Client: The site I want to bind has a single tryptophan, set in a loop. The target is a Roadblock/LAMTOR2 domain-containing protein from a Candidatus Helarchaeota archaeon, possibly just one domain of it.

Target: MSYDDLVNNIMTQNPSITAIAIESNGSIIYQTSNWDLSGDLSSVIGIWSSSQGGGSLNIQGIKYICLEVIPERLIATNVKGQGHIVAFKGNSGNRIITYVSPDGDTRGALAVLTELAAYF

Starting nanobody: QVQLVESGGGLVQAGGSLRLSCGASGTNIAAYSMGWYRQASGKQRELVASISRLGSTEYADSVKGRFTISRDNAKNTVYLQMNSLKPEDTAVYYCKASQYIGSRTIEYWGQGTQVTVSS

Co-folded model of the target and the binder:
């Protein structure tokens, strides 16, 4: 499954996921045209690799408070209703980082990524 | 390089029907709210119909009960079924895709298709 096909599958299953980036070994290997994480990636990975003390992310000028950070996944939300970040580590070790619209369900987004973990 | 391309416009007699299509490329419309707007000669562009990512619809009062917006995400296409057409429906019809990413609104517009309703 190509990354284009994977991303189309994800967004079709959960239309509240409106932007996606895929990371491998510290680099963006795919991202949707509406989102550019290249300037924020190192801080996201840094927070994800840290201890379970919480924290916050800044992505393209928006602050997200981490709600859950474990090696397998990261969930964060903007407390002003500007959306959510749901991210997951696939079976190959690549990490998928998604933006979820404010009206979206972060657990529903996580479920889609978990189901497709064999493909990234 | 997102593109929206409208088709299905043309000349039709009053009381007739047309179906407009808006095909998208370079993106997946499942992530977008989609809309049809129209602009008659000498007038401002106005909303005709919109459909959210989750399928919720909105219509201008002037077209309620006559026009239906729908989306087929598998074909990356949005439609406008126009029934019981009136001369006042004559306009260029534009497809719009929009989405929200954080505090940013992203919009794309098609080039438009002419609909002419003769009396």
């Amino acid at each position: 499954m190509s990354y284009d096909d994977l991303v189309n599958n994800i967004m079709t299953q959960n239309p509240s996921i409106t932007a996606i980036a895929i990371e491998s070994n510290g680099s963006i290997i795919y991202q949707t045209s509406n989102w550019d994480l290249s300037g924020d990636l190192s801080s996201v990975i840094g927070i994800w690799s840290s201890s379970q003390g919480g924290g916050s992310l800044n992505i393209q000028g928006i602050k997200y408070i981490c709600l859950e950070v474990i090696p397998e996944r990261l969930i964060a939300t903007n407390v002003k209703g500007q959306g959510h970040i749901v991210a997951f580590k696939g079976n190959s070790g690549n990490r998928i980082i998604t933006y979820v619209s404010p009206d979206g369900d972060t657990r529903g987004a996580l479920a889609v990524l978990t189901e497709l973990a064999a493909y990234f | 390089q997102v593109q929206l391309v409208e088709s299905g416009g043309g000349l039709v007699q009053a009381g007739g029907s047309l179906r407009l299509s808006c095909g998208a490329s370079g993106t997946n419309i499942a992530a977008y709210s989609m809309g049809w707007y129209r602009q008659a000669s000498g007038k401002q562009r106005e909303l005709v119909a919109s459909i959210s990512r989750l399928g919720s619809t909105e219509y201008a009062d002037s077209v309620k009960g006559r026009f239906t917006i729908s989306r087929d995400n598998a074909k990356n296409t949005v439609y406008l079924q126009m029934n019981s057409l009136k001369p006042e429906d004559t306009a260029v019809y534009y497809c719009k895709a929009s989405q929200y990413i954080g505090s940013r609104t992203i919009e794309y517009w098609g080039q438009g298709t002419q609909v002419t309703v003769s009396s």

Consultant: All structures and binding effects here are predictions, not experimental findings. Numbering runs sequentially along each chain, without an antibody scheme.

Client: What does Tyr100→Glu do in the binder's CDR3?

Consultant: It is predicted to strengthen binding and becomes the current lead. The starting nanobody has no reliable pose, whereas this design docks. Glu100 only grazes target Tyr99, so its contacts don't explain the gain.

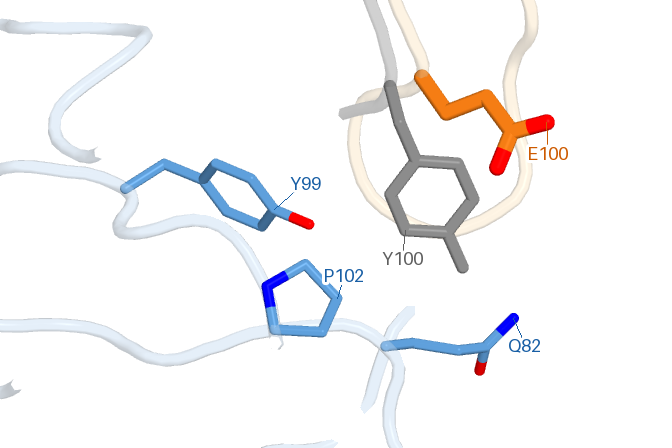
Tyr100→Glu near target Gln82, Tyr99 and Pro102, with the old side chain gray, the new orange and the target blue. Only one of the repeated predictions is pictured each time, with dashes for its possible hydrogen bonds; the text goes by what most predictions agree on, which may be fewer bonds.

Client: And Arg53→Asp in CDR2, with Gly102→Trp in CDR3?

Consultant: The pair underperforms badly in silico, with no dependable pose. In the lead, Arg53 hydrogen-bonds to the target's Pro15 backbone and Ser101, rests on Thr18 and forms a salt bridge with Asp103. Reversing its charge could be responsible, as could the bulky tryptophan.

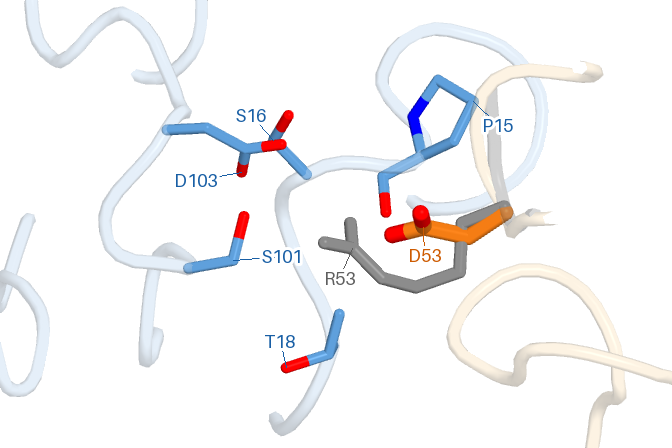
Arg53→Asp, overlaid on the earlier pose, near target Pro15, Thr18 and Asp103.

Client: Gly102→Asn with Arg104→Leu, both in CDR3?

Consultant: They are expected to hurt greatly, and docking becomes uncertain. Gly102's backbone bonds to target Tyr99, while Arg104 bonds to Gln60 and the Asn34 backbone, which a leucine side chain cannot do. Either mutation may be to blame.

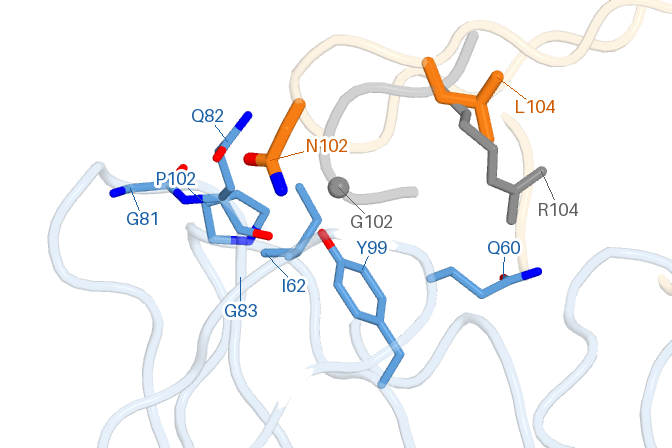
Gly102→Asn and Arg104→Leu, overlaid on the earlier pose, near target Gln60 and Tyr99.

Client: Arg104→Ser alone?

Consultant: That is predicted to weaken binding sharply, again leaving no settled pose. Serine is probably too short to reach target Asn34 and Gln60.

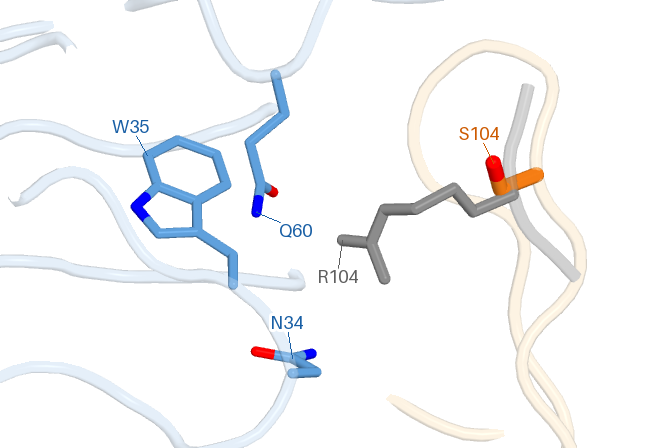
Arg104→Ser near target Asn34, Trp35 and Gln60.

Client: What about Asn28→Ser in CDR1, with Ile106→Thr in CDR3?

Consultant: Predicted binding is about the same, so the lead stays. Ser28 keeps the hydrogen bond to target Asn8 but leaves Met11, and Thr106 leaves Asn34. New contacts, from binder Ala31 to Met11 and framework Asn73 to Asn8 and Thr12, may compensate.

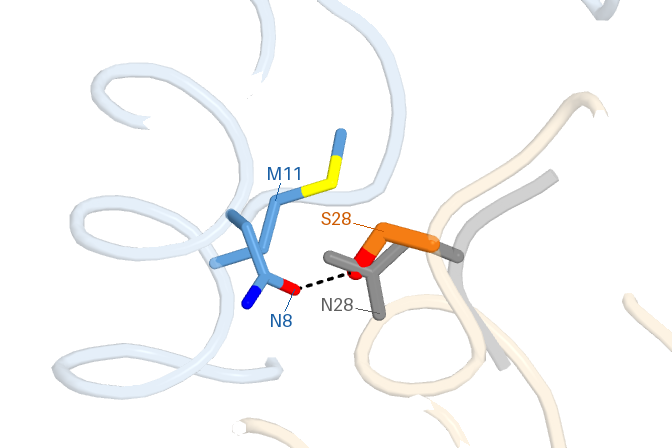
Asn28→Ser near target Asn8 and Met11.

Client: Suppose Ile106→Thr comes with Gln99→Thr, also in CDR3.

Consultant: This design outperforms in silico, and both mutations carry forward. Thr99 touches target Asn34 without glutamine's hydrogen bond, and Thr106 only brushes it. Binder Thr27 and Tyr32 gain bonds to target Ser33, although Arg53 loses its bond to Ser101. Smaller side chains may let CDR1 settle differently, but neither mutation earns sole credit.

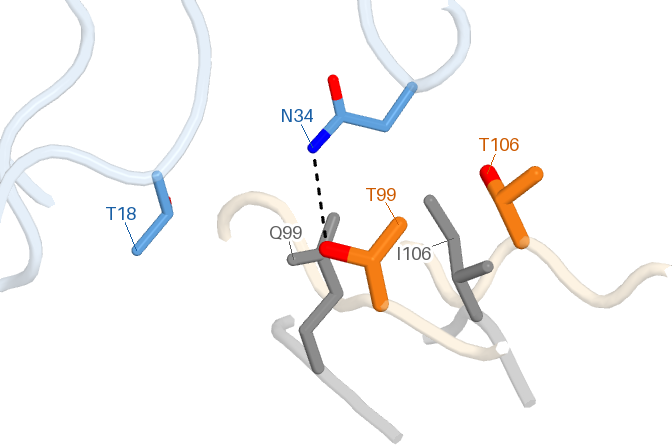
Gln99→Thr and Ile106→Thr near target Thr18 and Asn34.

Client: Then Thr106→Phe?

Consultant: It is expected to hurt and is dropped. The ring lies against target Asn34, but binder Tyr32 loses its bonds to Ser33 and the Asn34 backbone, and Thr99 loses contact. Those losses may outweigh the added packing.

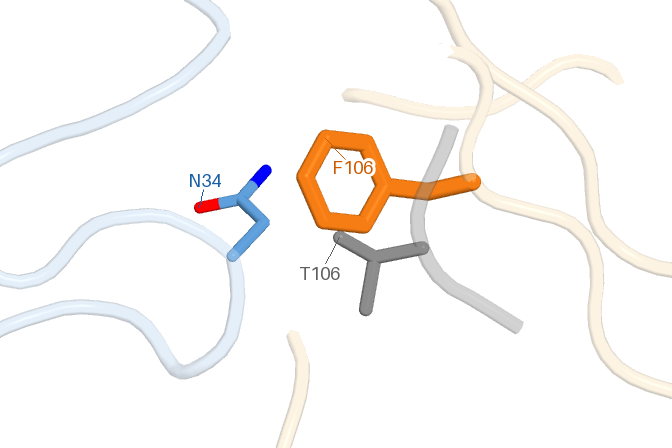
Thr106→Phe beside target Asn34.

Client: Ile101→Val, in CDR3?

Consultant: It makes little predicted difference, so isoleucine stays. Ile101 sits against target Tyr99, while valine also touches Ala19, Asn34 and Trp35. Either branched hydrocarbon seems to suit this partly aromatic patch.

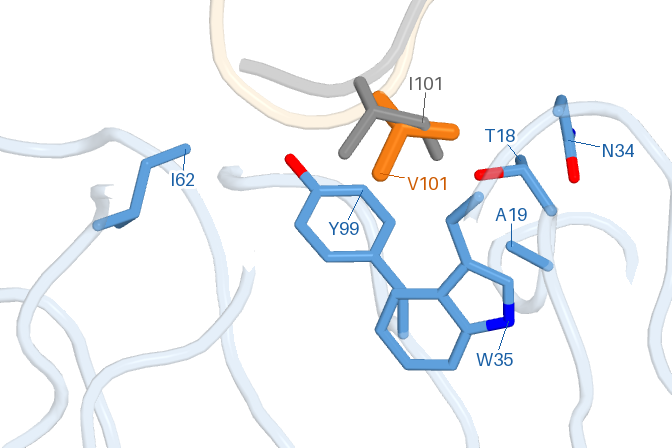
Ile101→Val among target Ala19, Asn34, Trp35 and Tyr99.

Client: How about Arg53→Ser with Glu100→Trp?

Consultant: Together they are predicted to weaken binding severely, and no convincing pose emerges. Serine probably cannot reach the target's Pro15 backbone as arginine does, and tryptophan adds bulk where Glu100 just skims Thr18. Their effects can't be separated.

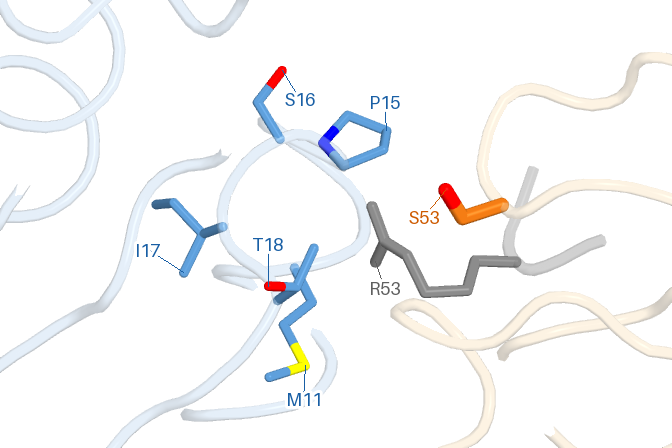
Arg53→Ser near target Pro15 and Thr18.

Client: Ala31→Ile, in CDR1?

Consultant: It underperforms in silico. Alanine touches target Met11, and isoleucine extends to Thr18, Thr32 and Asn34. However, binder Tyr32 loses its hold on Asn34, which suggests the larger residue displaces its neighbor.

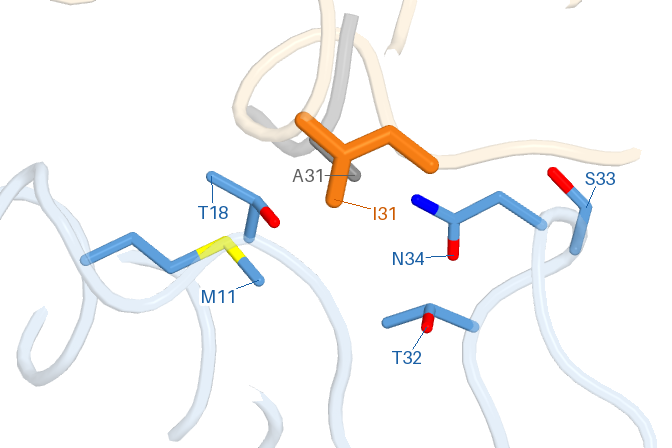
Ala31→Ile among target Met11, Thr18, Thr32 and Asn34.

Client: And Arg53→Ser with Thr99→Gly?

Consultant: Expect this to hurt greatly, as the model finds no reliable pose. The pair removes both the arginine that meets target Pro15 and Thr18 and the threonine against Asn34. Glycine may also loosen CDR3.

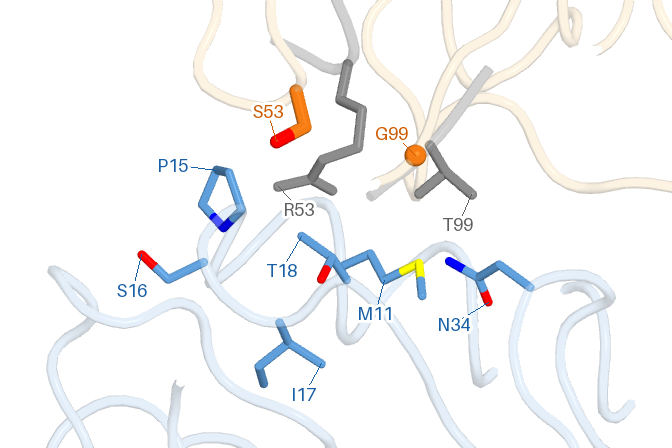
Arg53→Ser and Thr99→Gly near target Pro15, Thr18 and Asn34.

Client: What happens with Arg53→Lys?

Consultant: Binding is predicted to weaken, though the design still docks. Lysine keeps the charge and the contact with target Thr18 but loses the Pro15 backbone bond. Arginine's broad guanidinium group apparently offers more than charge.

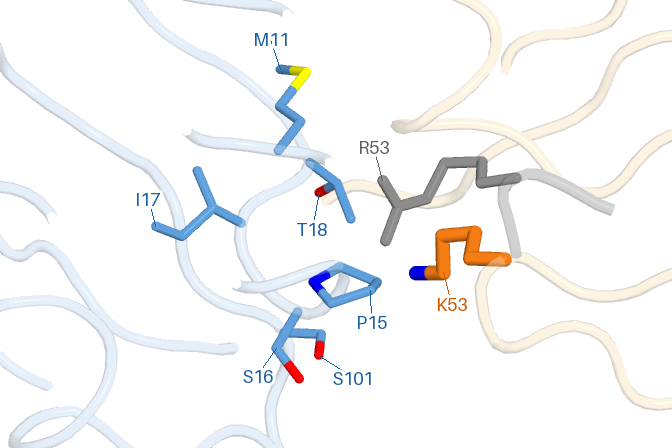
Arg53→Lys near target Pro15 and Thr18.

Client: Ile101→Phe with Arg104→Asn?

Consultant: That design underperforms heavily in silico and has no trustworthy pose. Phenylalanine may crowd target Tyr99, where isoleucine fits, and asparagine may fall short of Arg104's bond to the Gln60 backbone. Shortening Arg104 could be enough, given the serine result.

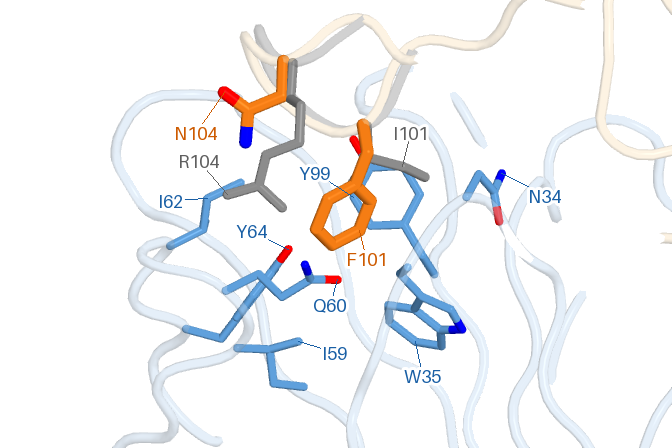
Ile101→Phe and Arg104→Asn near target Trp35, Gln60 and Tyr99.

Client: Gly102→Gln with Thr106→Phe?

Consultant: This is predicted to strengthen binding greatly, and both mutations enter the current lead. Gln102 keeps glycine's backbone bond to target Tyr99, adds hydrogen bonds to Trp35, Tyr64 and the Ile59 backbone, and nestles against Ile62 and Tyr99. Its amide can both donate and accept hydrogen bonds, which suits these partners. Phe106 rests on Asn34, but it underperforms alone on the same lead, so glutamine probably drives the gain.

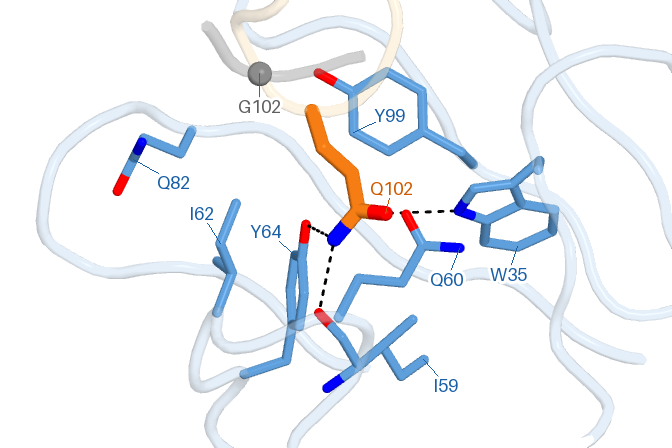
Gly102→Gln among target Trp35, Ile59, Ile62, Tyr64 and Tyr99.

Client: Ile101→Thr on that lead?

Consultant: It is expected to hurt. Isoleucine now lies against target Ala19, Asn34, Trp35 and Tyr99. Threonine keeps the aromatic contacts and bonds to Thr18 and Asn34, but leaves Ala19, and binder Tyr108 loses its Asn34 bond. Nonpolar packing seems more valuable here than new hydrogen bonds.

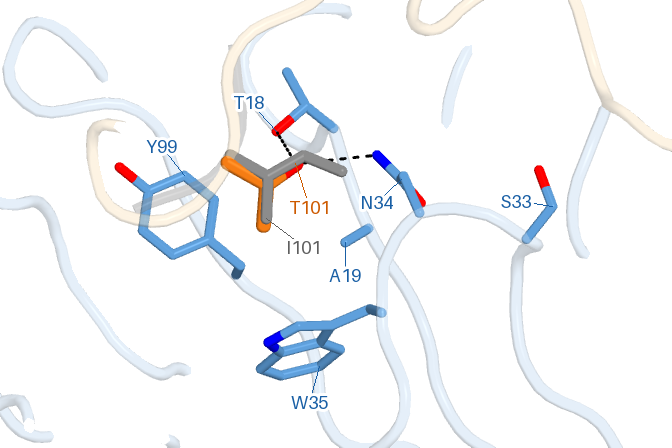
Ile101→Thr among target Thr18, Asn34, Trp35 and Tyr99.

Client: Phe106→Leu with Tyr108→Leu, in CDR3?

Consultant: The pair underperforms by a wide margin in silico. Leu106 still touches target Asn34, but Leu108 cannot replace tyrosine's hydrogen bond to it. Binder Asn28 and Ala31 also lose packing on Asn8, Met11 and Thr18, so the damage may spread beyond CDR3.

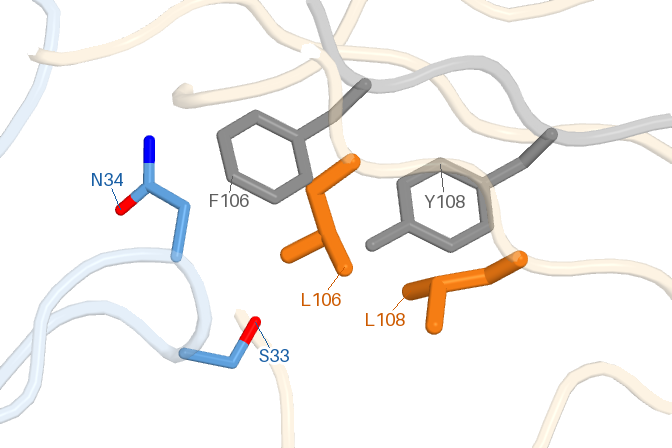
Phe106→Leu and Tyr108→Leu near target Ser33 and Asn34.

Client: Leu54→Gly, in CDR2?

Consultant: It is expected to help and is kept. Leucine presses on target Pro15, whereas glycine hardly meets it, and binder Ser103 gains contact with Gln82. The loop may relax, though the contacts give no clear explanation.

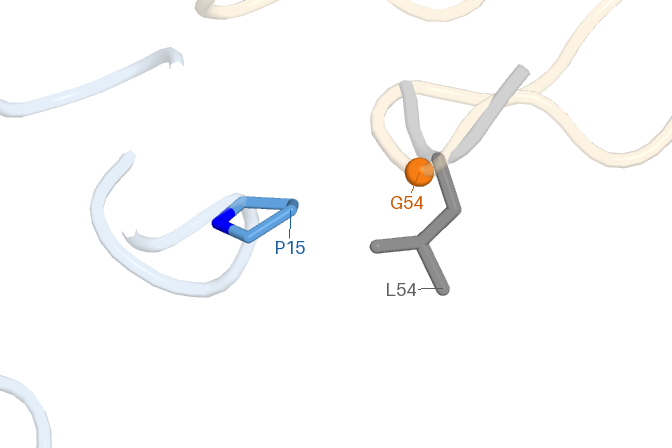
Leu54→Gly beside target Pro15.

Client: Ser33→Asp in CDR1, with Ile101→Val?

Consultant: Predicted binding is essentially unchanged, and neither is kept. Binder position 33 has no stable contact either way, and valine retains isoleucine's partners while adding target Thr18. New bonds from binder Ser103 to Gln82 and Arg104 to Gln60 may offset Tyr108's lost bond to Asn34.

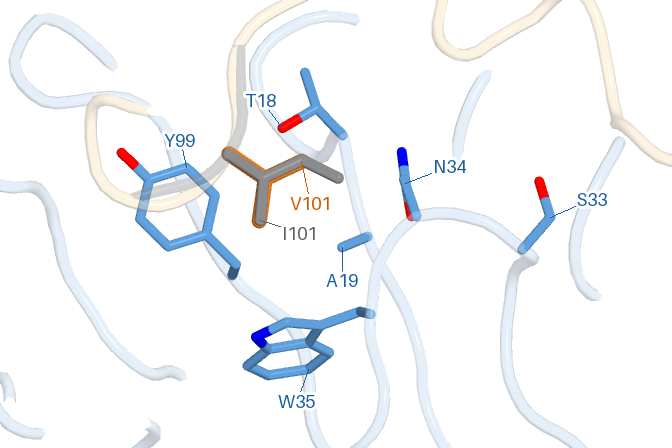
Ile101→Val among target Thr18, Ala19, Trp35 and Tyr99.

Client: Gln102→Arg?

Consultant: It is predicted to weaken binding drastically, leaving no credible pose. Arginine is longer and charged, and its guanidinium only donates hydrogen bonds, so it probably cannot reproduce glutamine's fit with target Trp35, Ile59 and Tyr64.

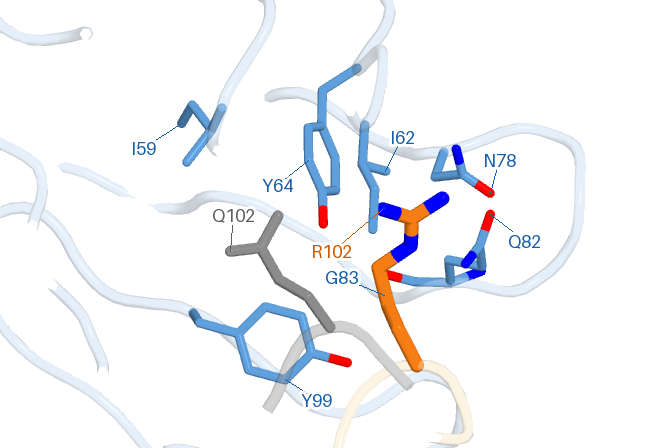
Gln102→Arg, overlaid on the earlier pose, near target Ile59, Tyr64 and Tyr99.

Client: Which design is best overall?

Consultant: The one carrying Leu54→Gly, Gln99→Thr, Tyr100→Glu, Gly102→Gln and Ile106→Phe. It far outperforms the start in silico, with a confidently predicted interface.

Final nanobody: QVQLVESGGGLVQAGGSLRLSCGASGTNIAAYSMGWYRQASGKQRELVASISRGGSTEYADSVKGRFTISRDNAKNTVYLQMNSLKPEDTAVYYCKASTEIQSRTFEYWGQGTQVTVSS

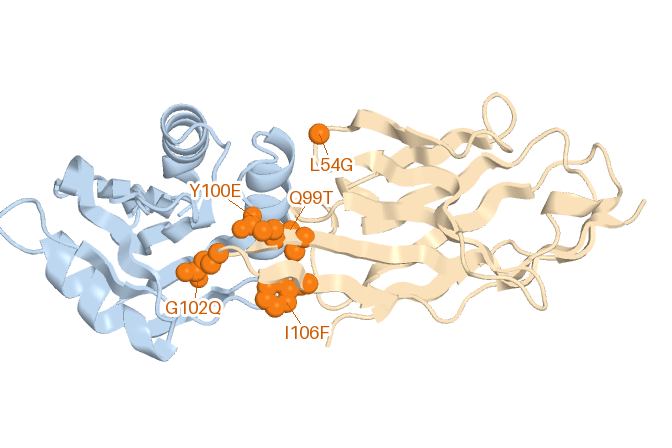
The final complex, with the target pale blue, the binder pale orange and side chains that differ from the start as orange spheres.

Client: So what does this target want from a binder?

Consultant: The predictions favor a CDR3 with glutamine at 102, bonding to target Trp35, Tyr64 and the Ile59 backbone, and isoleucine or valine at 101, against Trp35 and Tyr99. Binder Glu100 adds bonds to Thr18 and Tyr99, while Phe106 and Tyr108 meet Asn34.

In CDR2, they favor arginine at 53 for the target's Pro15 backbone, with glycine beside it. In CDR1, small Ala31 suits Met11 and Thr18, while polar Thr27 and Asn28 bond to Ser33 and Asn8.

They argue against arginine at binder position 102, threonine at 101, lysine at 53, isoleucine at 31 and replacing Phe106 and Tyr108 together with leucine. They also disfavor shortening Arg104: although it has no steady contact in the final model, every design that replaces it fails to dock reliably.